Researcher: The target is 2-amino-4-hydroxy-6-hydroxymethyldihydropteridine pyrophosphokinase.

Target sequence: MSLAWIGLGSNLDAPHSHVERALSELDQLPLTRRRRASSLYATRPVGPADQPDFINAVAQLETRLSPLALLDQLQALEQRHGRVRERRWGPRTLDLDLLLFDDRRLVTPRLTLPHPEMVKRAFVLVPLAEIAPALVLPDGRDVATLAAGLPDETPPTRVSPSMLPQSR

Starting minibinder: EDYEEYNFFEMFDDLEPSEISKKSAKFLLASGYKDLQESRKEGFFKDNEANYEKNKQKFIELAKEYLGDEAEEFLKEQLQ

This is the structural model for those sequences.
Amino acid sequence: MSLAWIGLGSNLDAPHSHVERALSELDQLPLTRRRRASSLYATRPVGPADQPDFINAVAQLETRLSPLALLDQLQALEQRHGRVRERRWGPRTLDLDLLLFDDRRLVTPRLTLPHPEMVKRAFVLVPLAEIAPALVLPDGRDVATLAAGLPDETPPTRVSPSMLPQSR
Amino acid sequence: EDYEEYNFFEMFDDLEPSEISKKSAKFLLASGYKDLQESRKEGFFKDNEANYEKNKQKFIELAKEYLGDEAEEFLKEQLQ
Repeated sequence: MSLAWIGLGSNLDAPHSHVERALSELDQLPLTRRRRASSLYATRPVGPADQPDFINAVAQLETRLSPLALLDQLQALEQRHGRVRERRWGPRTLDLDLLLFDDRRLVTPRLTLPHPEMVKRAFVLVPLAEIAPALVLPDGRDVATLAAGLPDETPPTRVSPSMLPQSR
Repeated sequence: EDYEEYNFFEMFDDLEPSEISKKSAKFLLASGYKDLQESRKEGFFKDNEANYEKNKQKFIELAKEYLGDEAEEFLKEQLQ
């Protein structure tokens, strides 16, 4: 059994609902169980004006899947959330990122672990520090320290406590 | 990049046949083999076909170890 950490995000088509459903569906993946889920967080986008807020969360999974097999499952989940008519709807309504898989360092064409952008993303680090305040990355950096050290330009804001049960 | 010794079936390294059902073992094996084949098509093994063959041989050996009497039919389906 391995521990995997998943970043969840949505800013289209009822993003709270997409993230909450995805949190539940992560517990239903083959040979996988969700152990923990963060609160939902709202983050104002920094890019072009008029974009809706992102809703973000982080989950901890316990799995027998390999990193690539888990990635396949996450991509299948994204497809189920975002594909009504592919071309017309363009962007996905749910993003799932594999952030960490145990202490693995991995670089392949399909997957890099740890996720290369996670250390720069408050919408990842803040929810991750909520559920894993003592977590240390494979390179020795504390997640809590990284979260506290980020620039406070668009901090994520907790929007509601998770209604999903934490793992036993 | 450290692709030369990638083990597509590493999830089996600390697993015994008694710890997993044949149904779940088939799922893991089929998923790993699919990923192996797709990665080869994407050029992952361009300069390291020996690593591809090592992973393919490991797939065959794990199928025999975990699936017992069901291994022959499973391998026939996957390798065609």

Modeller: All structures and binding outcomes here are computational estimates, and none has been measured.

Researcher: What happens with L28F and D35V together in the binder's second helix?

Modeller: Predicted affinity is lower, so the starting design remains the parent. There, L28 rests against target L31 and L65, while D35 touches target L68 and forms a salt bridge with R110. The variant has no reliable docked position, and neither mutation can be blamed alone.

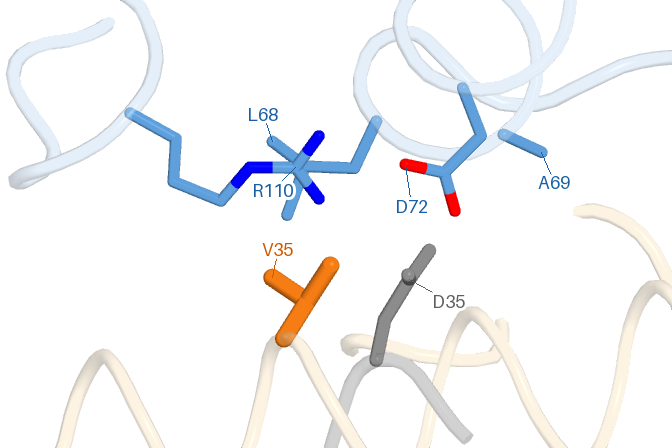
D35V beside target L68, A69, D72 and R110, with the old side chain gray, the new one orange and target residues blue. Dashes in these pictures mark polar contacts in a single prediction; the text counts only contacts that most of the models share.

Researcher: And D35Y by itself?

Modeller: It is a poorer predicted binder and is dropped. Tyrosine removes a negative charge close to target D72, but cannot form the salt bridge with R110. The bridge may matter more than the repulsion, though this variant's placement is too uncertain to tell.

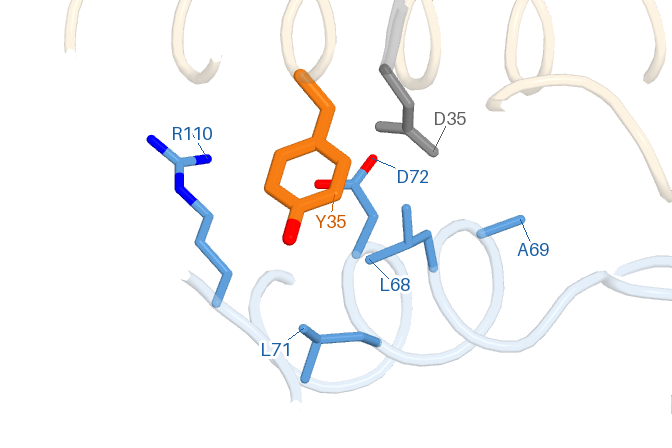
D35Y near target L68, D72 and R110.

Researcher: What about S24D, earlier in that helix?

Modeller: Computed binding goes up, and this variant becomes the parent. Serine lies against target L31, whereas aspartate lies against the neighbouring P30 in the same loop. Binder F44 also loses contact with target T108. No new salt bridge appears, so the contacts leave the gain unexplained.

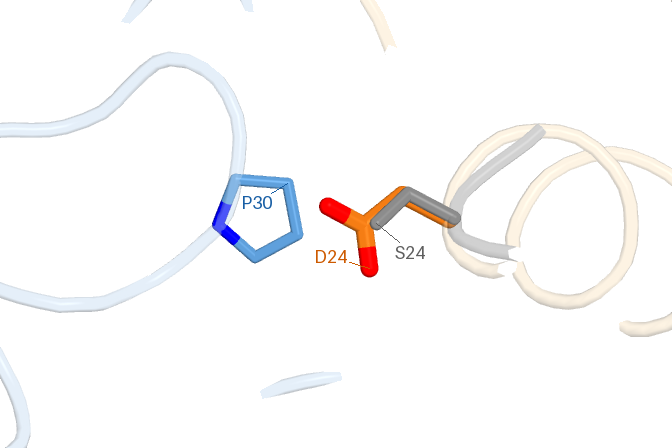
S24D beside target P30, with the old binder laid onto the new pose.

Researcher: How does D35W fare on that parent?

Modeller: Predicted affinity is lower, and D35 stays. Tryptophan lies against target L68 and R110 but gives up the salt bridge. Every replacement at this position removes the charge, which suggests that hydrophobic bulk is a poor substitute for an acid facing this arginine.

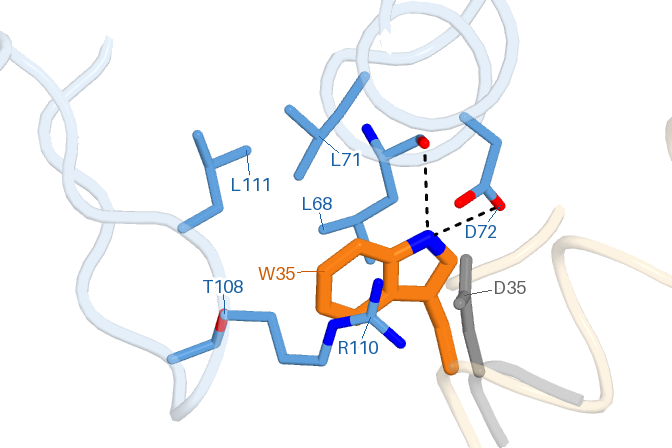
D35W among target L68, D72, T108 and R110.

Researcher: What do L15S and S31K do together?

Modeller: Computed binding goes down sharply, and both are discarded. In the parent, loop residue L15 touches target L31, and S31 in the second helix touches target D72. Lysine might seem suited to that acid, but the variant cannot be placed with confidence. Lost hydrophobic contact or crowding by lysine could be responsible.

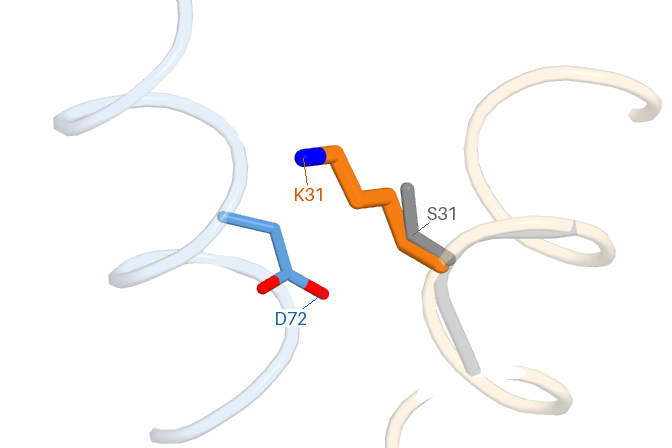
S31K near target D72, with the variant laid onto the parent's pose.

Researcher: And F8V, in the loop before the binder's first helix?

Modeller: That gives a poorer predicted binder, so F8 is kept. Phenylalanine reaches target L68, while the shorter valine only grazes S66. Binder Y3 gains contact with target L106, apparently too little to replace the ring's hydrophobic packing.

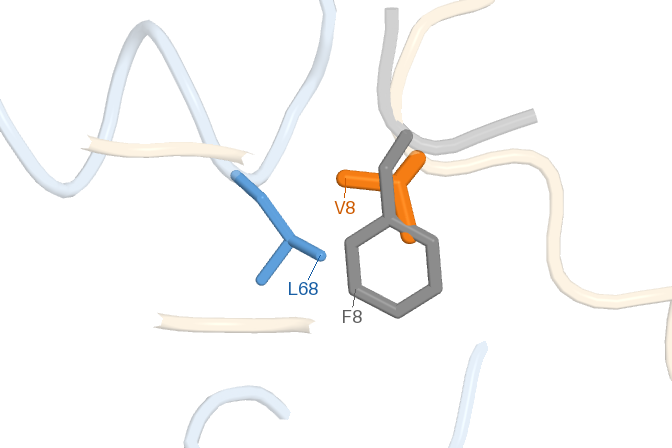
F8V beside target L68.

Researcher: What does D24N do?

Modeller: Predicted affinity is lower, so aspartate stays. Asparagine is similar in size but neutral, and it only brushes target P30, although binder M11 gains contact with target S66. Aspartate beats both serine and asparagine, hinting that its charge helps even without an evident partner.

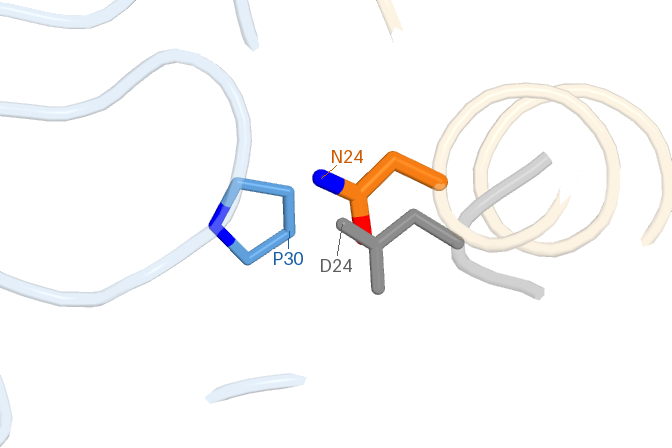
D24N beside target P30.

Researcher: What about Y6F in the binder's opening loop?

Modeller: Computed binding is about the same, and the parent is retained. Tyrosine touches target L68, and phenylalanine, lacking the hydroxyl, also reaches L106 and T108 on a target strand. The broader contact brings no clear benefit.

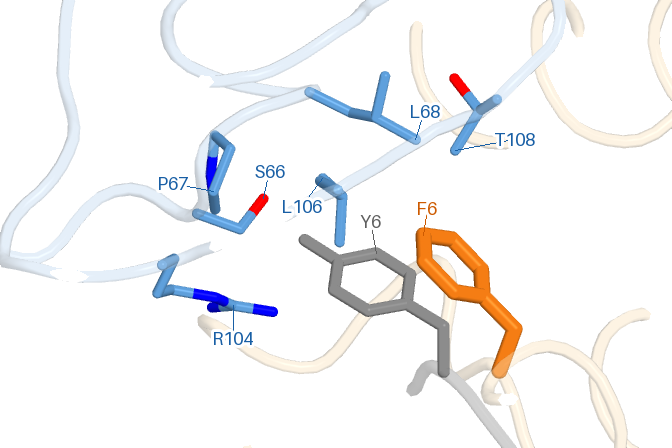
Y6F among target S66, P67, L68, L106 and T108.

Researcher: And K58A in the third helix?

Modeller: Predicted affinity hardly changes, so it is not adopted. Neither side chain makes lasting contact with the target. Elsewhere, binder Y3, M11 and D24 gain contacts while E10 and F27 lose some, with no evident net effect.

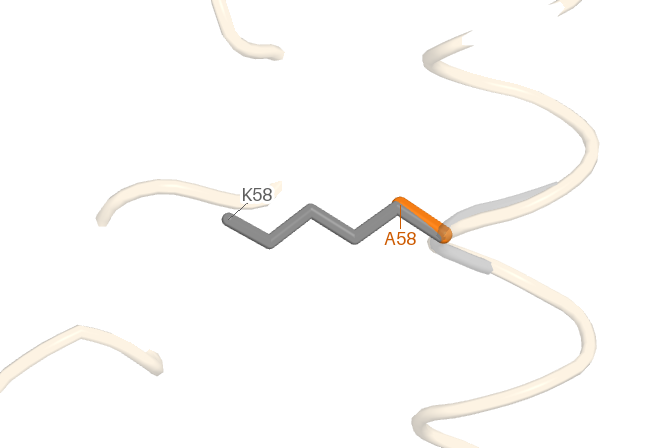
K58A, with the old binder laid onto the new pose and no target residue close enough to draw.

Researcher: What happens with Y3L, near the binder's amino terminus?

Modeller: It is a comparable predicted binder, and Y3 stays. Both side chains rest on target T108, so that contact does not seem to require an aromatic ring.

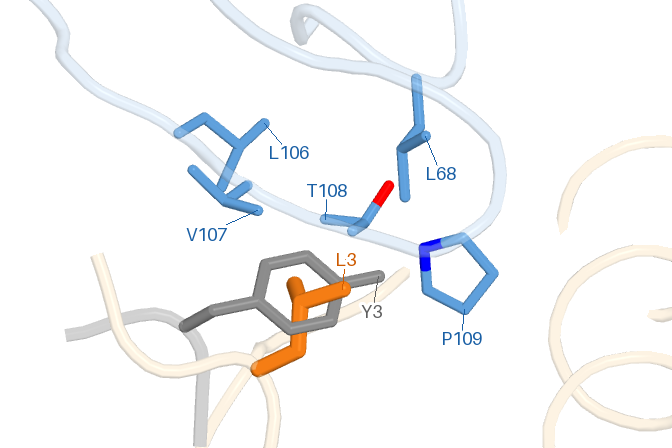
Y3L near target L106, V107, T108 and P109.

Researcher: Suppose F8V is combined with E10W in the first helix?

Modeller: Computed binding goes down, and the pair is rejected. E10 touches target S66 and forms a salt bridge with R104; tryptophan instead lies against P67, F101 and R104. Valine again loses target L68. The binder shifts, with D2 gaining a salt bridge to target R105 and D35 losing its bridge to R110. Since F8V is unfavourable alone, tryptophan's own effect is unclear.

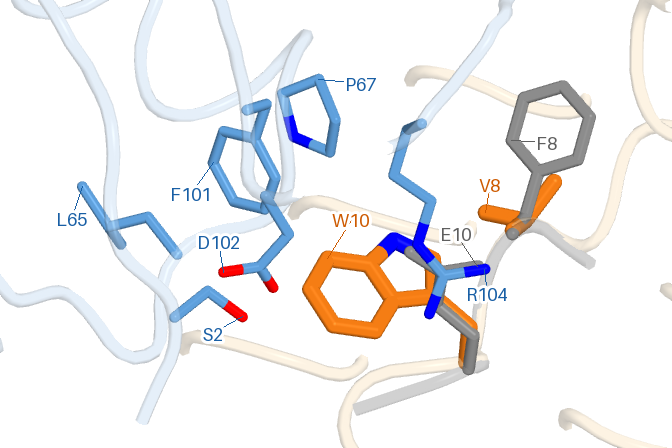
E10W and F8V near target P67, F101 and R104, with the old binder laid onto the new pose.

Researcher: What about M11P, also in the first helix?

Modeller: It is a far better predicted binder and becomes the parent, carrying S24D along. Methionine touches target L65 and A69, whereas proline sits against loop residues R64 and S66. Binder Y3 gains contacts along target R105, L106 and V107, although binder E10 and F27 lose target S66 and Q73 respectively. Proline restricts the backbone and is often tolerated near a helix's start, so it may hold the preceding loop in a useful position.

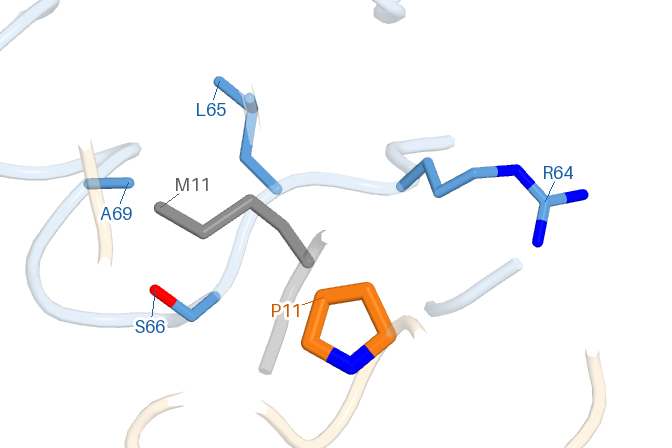
M11P among target R64, L65, S66 and A69.

Researcher: How do G32I and S39L in the second helix fare?

Modeller: Predicted affinity is much lower, and neither is kept. Position 32 makes no persistent target contact either way. S39 only skims target L68, while leucine presses against L68, P109 and R110. Meanwhile, hydrogen bonds disappear between binder E4 and the target R105 backbone, and between binder Y6 and target S66. Added bulk may disturb the fit, but either mutation could be the cause.

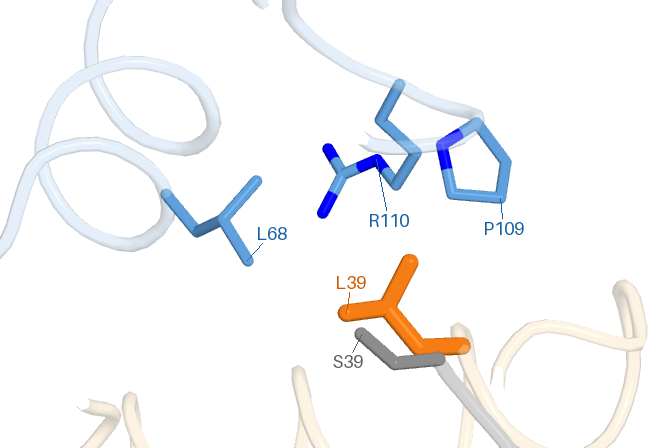
S39L beside target L68, P109 and R110.

Researcher: And S31T with E42D, in the same helix?

Modeller: Computed binding holds roughly level, so the parent stands. Serine and threonine both just brush target A69. E42 touches target P109 and R110, while the shorter aspartate keeps only P109. Binder P11 also loses contact with target R64.

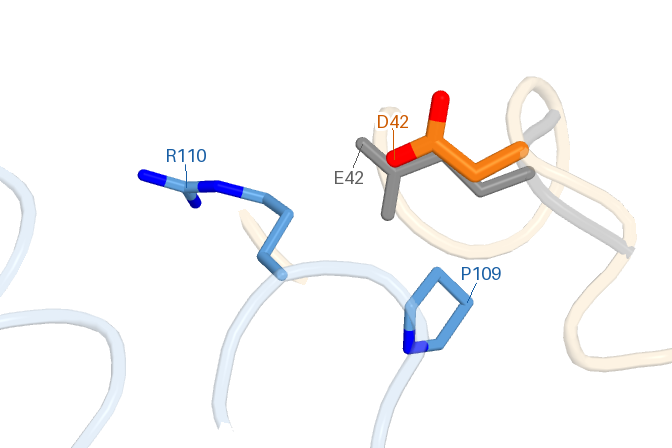
E42D beside target P109 and R110.

Researcher: What about D24A with L28V?

Modeller: That variant is a much poorer predicted binder and is set aside. In the parent, D24 touches target L31, and L28 fits against target L31, R64 and L65. Shortening both may leave this largely hydrophobic patch poorly covered, but there is no dependable docked structure to confirm it, and their effects are not separated.

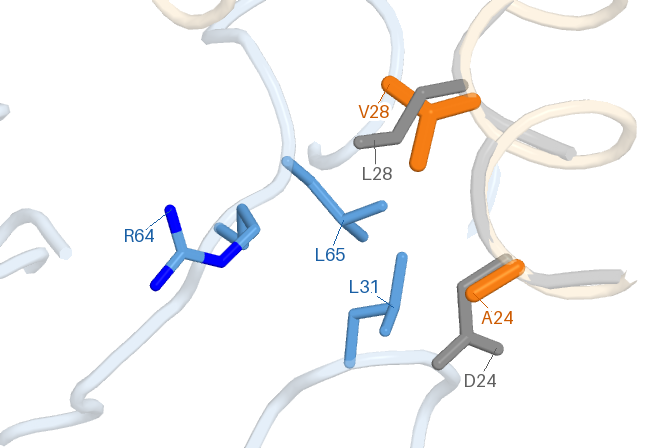
L28V and D24A near target L31, R64 and L65, with the variant laid onto the parent's pose.

Researcher: What does E42D do alone?

Modeller: Predicted affinity is essentially unchanged, and E42 stays. Aspartate again keeps target P109 and loses R110, so glutamate's extra reach seems dispensable in this parent.

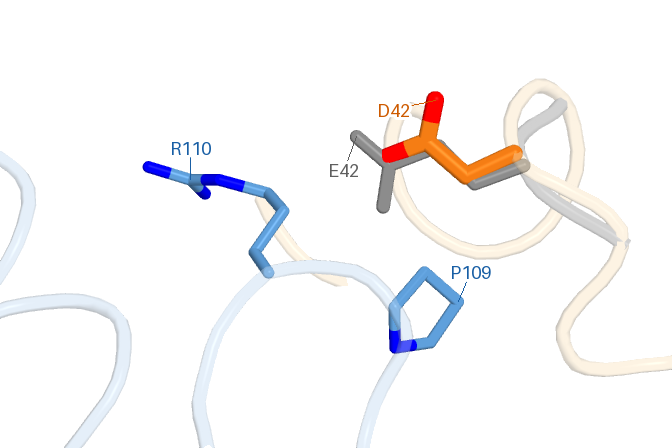
E42D alone, near target P109 and R110.

Researcher: And E4D in the opening loop, together with E10L?

Modeller: Computed binding goes up, and both are carried forward. D4 keeps the hydrogen bonding to the target R105 backbone, loses contact with R104 and no longer puts its charge close to target D103. L10 trades the salt bridge with target R104 for packing against F101 and R104. Reduced repulsion and added hydrophobic contact are both plausible reasons, but neither mutation is tested alone.

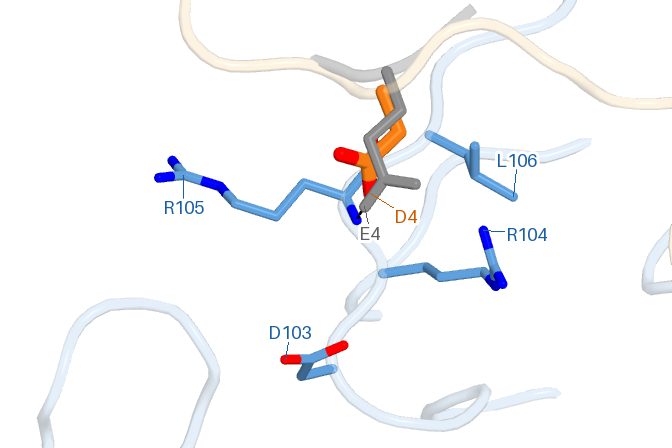
E4D beside target D103, R104, R105 and L106.

Researcher: Which design is best overall?

Modeller: The one combining S24D, M11P, E4D and E10L. Its predicted affinity is far higher than the starting design's, and its interface is modelled with confidence.

Final sequence: EDYDEYNFFLPFDDLEPSEISKKDAKFLLASGYKDLQESRKEGFFKDNEANYEKNKQKFIELAKEYLGDEAEEFLKEQLQ

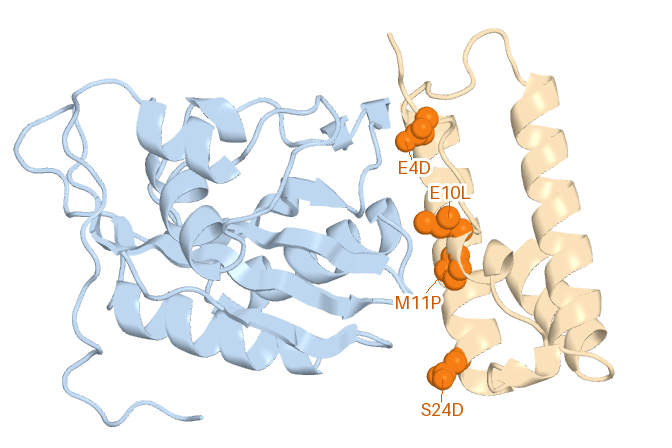
The final complex, with the target pale blue, the binder pale orange and side chains that differ from the start as orange spheres.

Researcher: So what does this target want from a binder?

Modeller: The predictions favor an opening loop that follows target R105 to T108. Binder Y3 packs there, D4 hydrogen-bonds to the R105 backbone, and Y6 covers target L68 and L106 while hydrogen-bonding to S66. Proline at binder position 11 gives the largest single gain. A short acid at 4 and leucine at 10, facing target F101, are favored as a pair.

In the second helix, they favor aspartate at 24, with hydrophobic F27 and L28 covering the patch formed by target P30, L31 and L65. Further along, the chemistry turns charged: binder K34 pairs with target D72, and D35, E38 and E42 pair with target R110, while binder F44 rests on target T108 and P109. Aspartate at 35 appears important, whereas 42 accepts either acid.

The predictions argue against replacing D35 with an aromatic residue, neutralising D24 or shrinking F8 to valine. They also disfavor trimming 24 and 28 together, enlarging 32 and 39 together, and combining L15S with S31K. Extra packing tends not to raise predicted affinity when existing salt bridges or hydrogen bonds at R110 and R105 are lost along the way.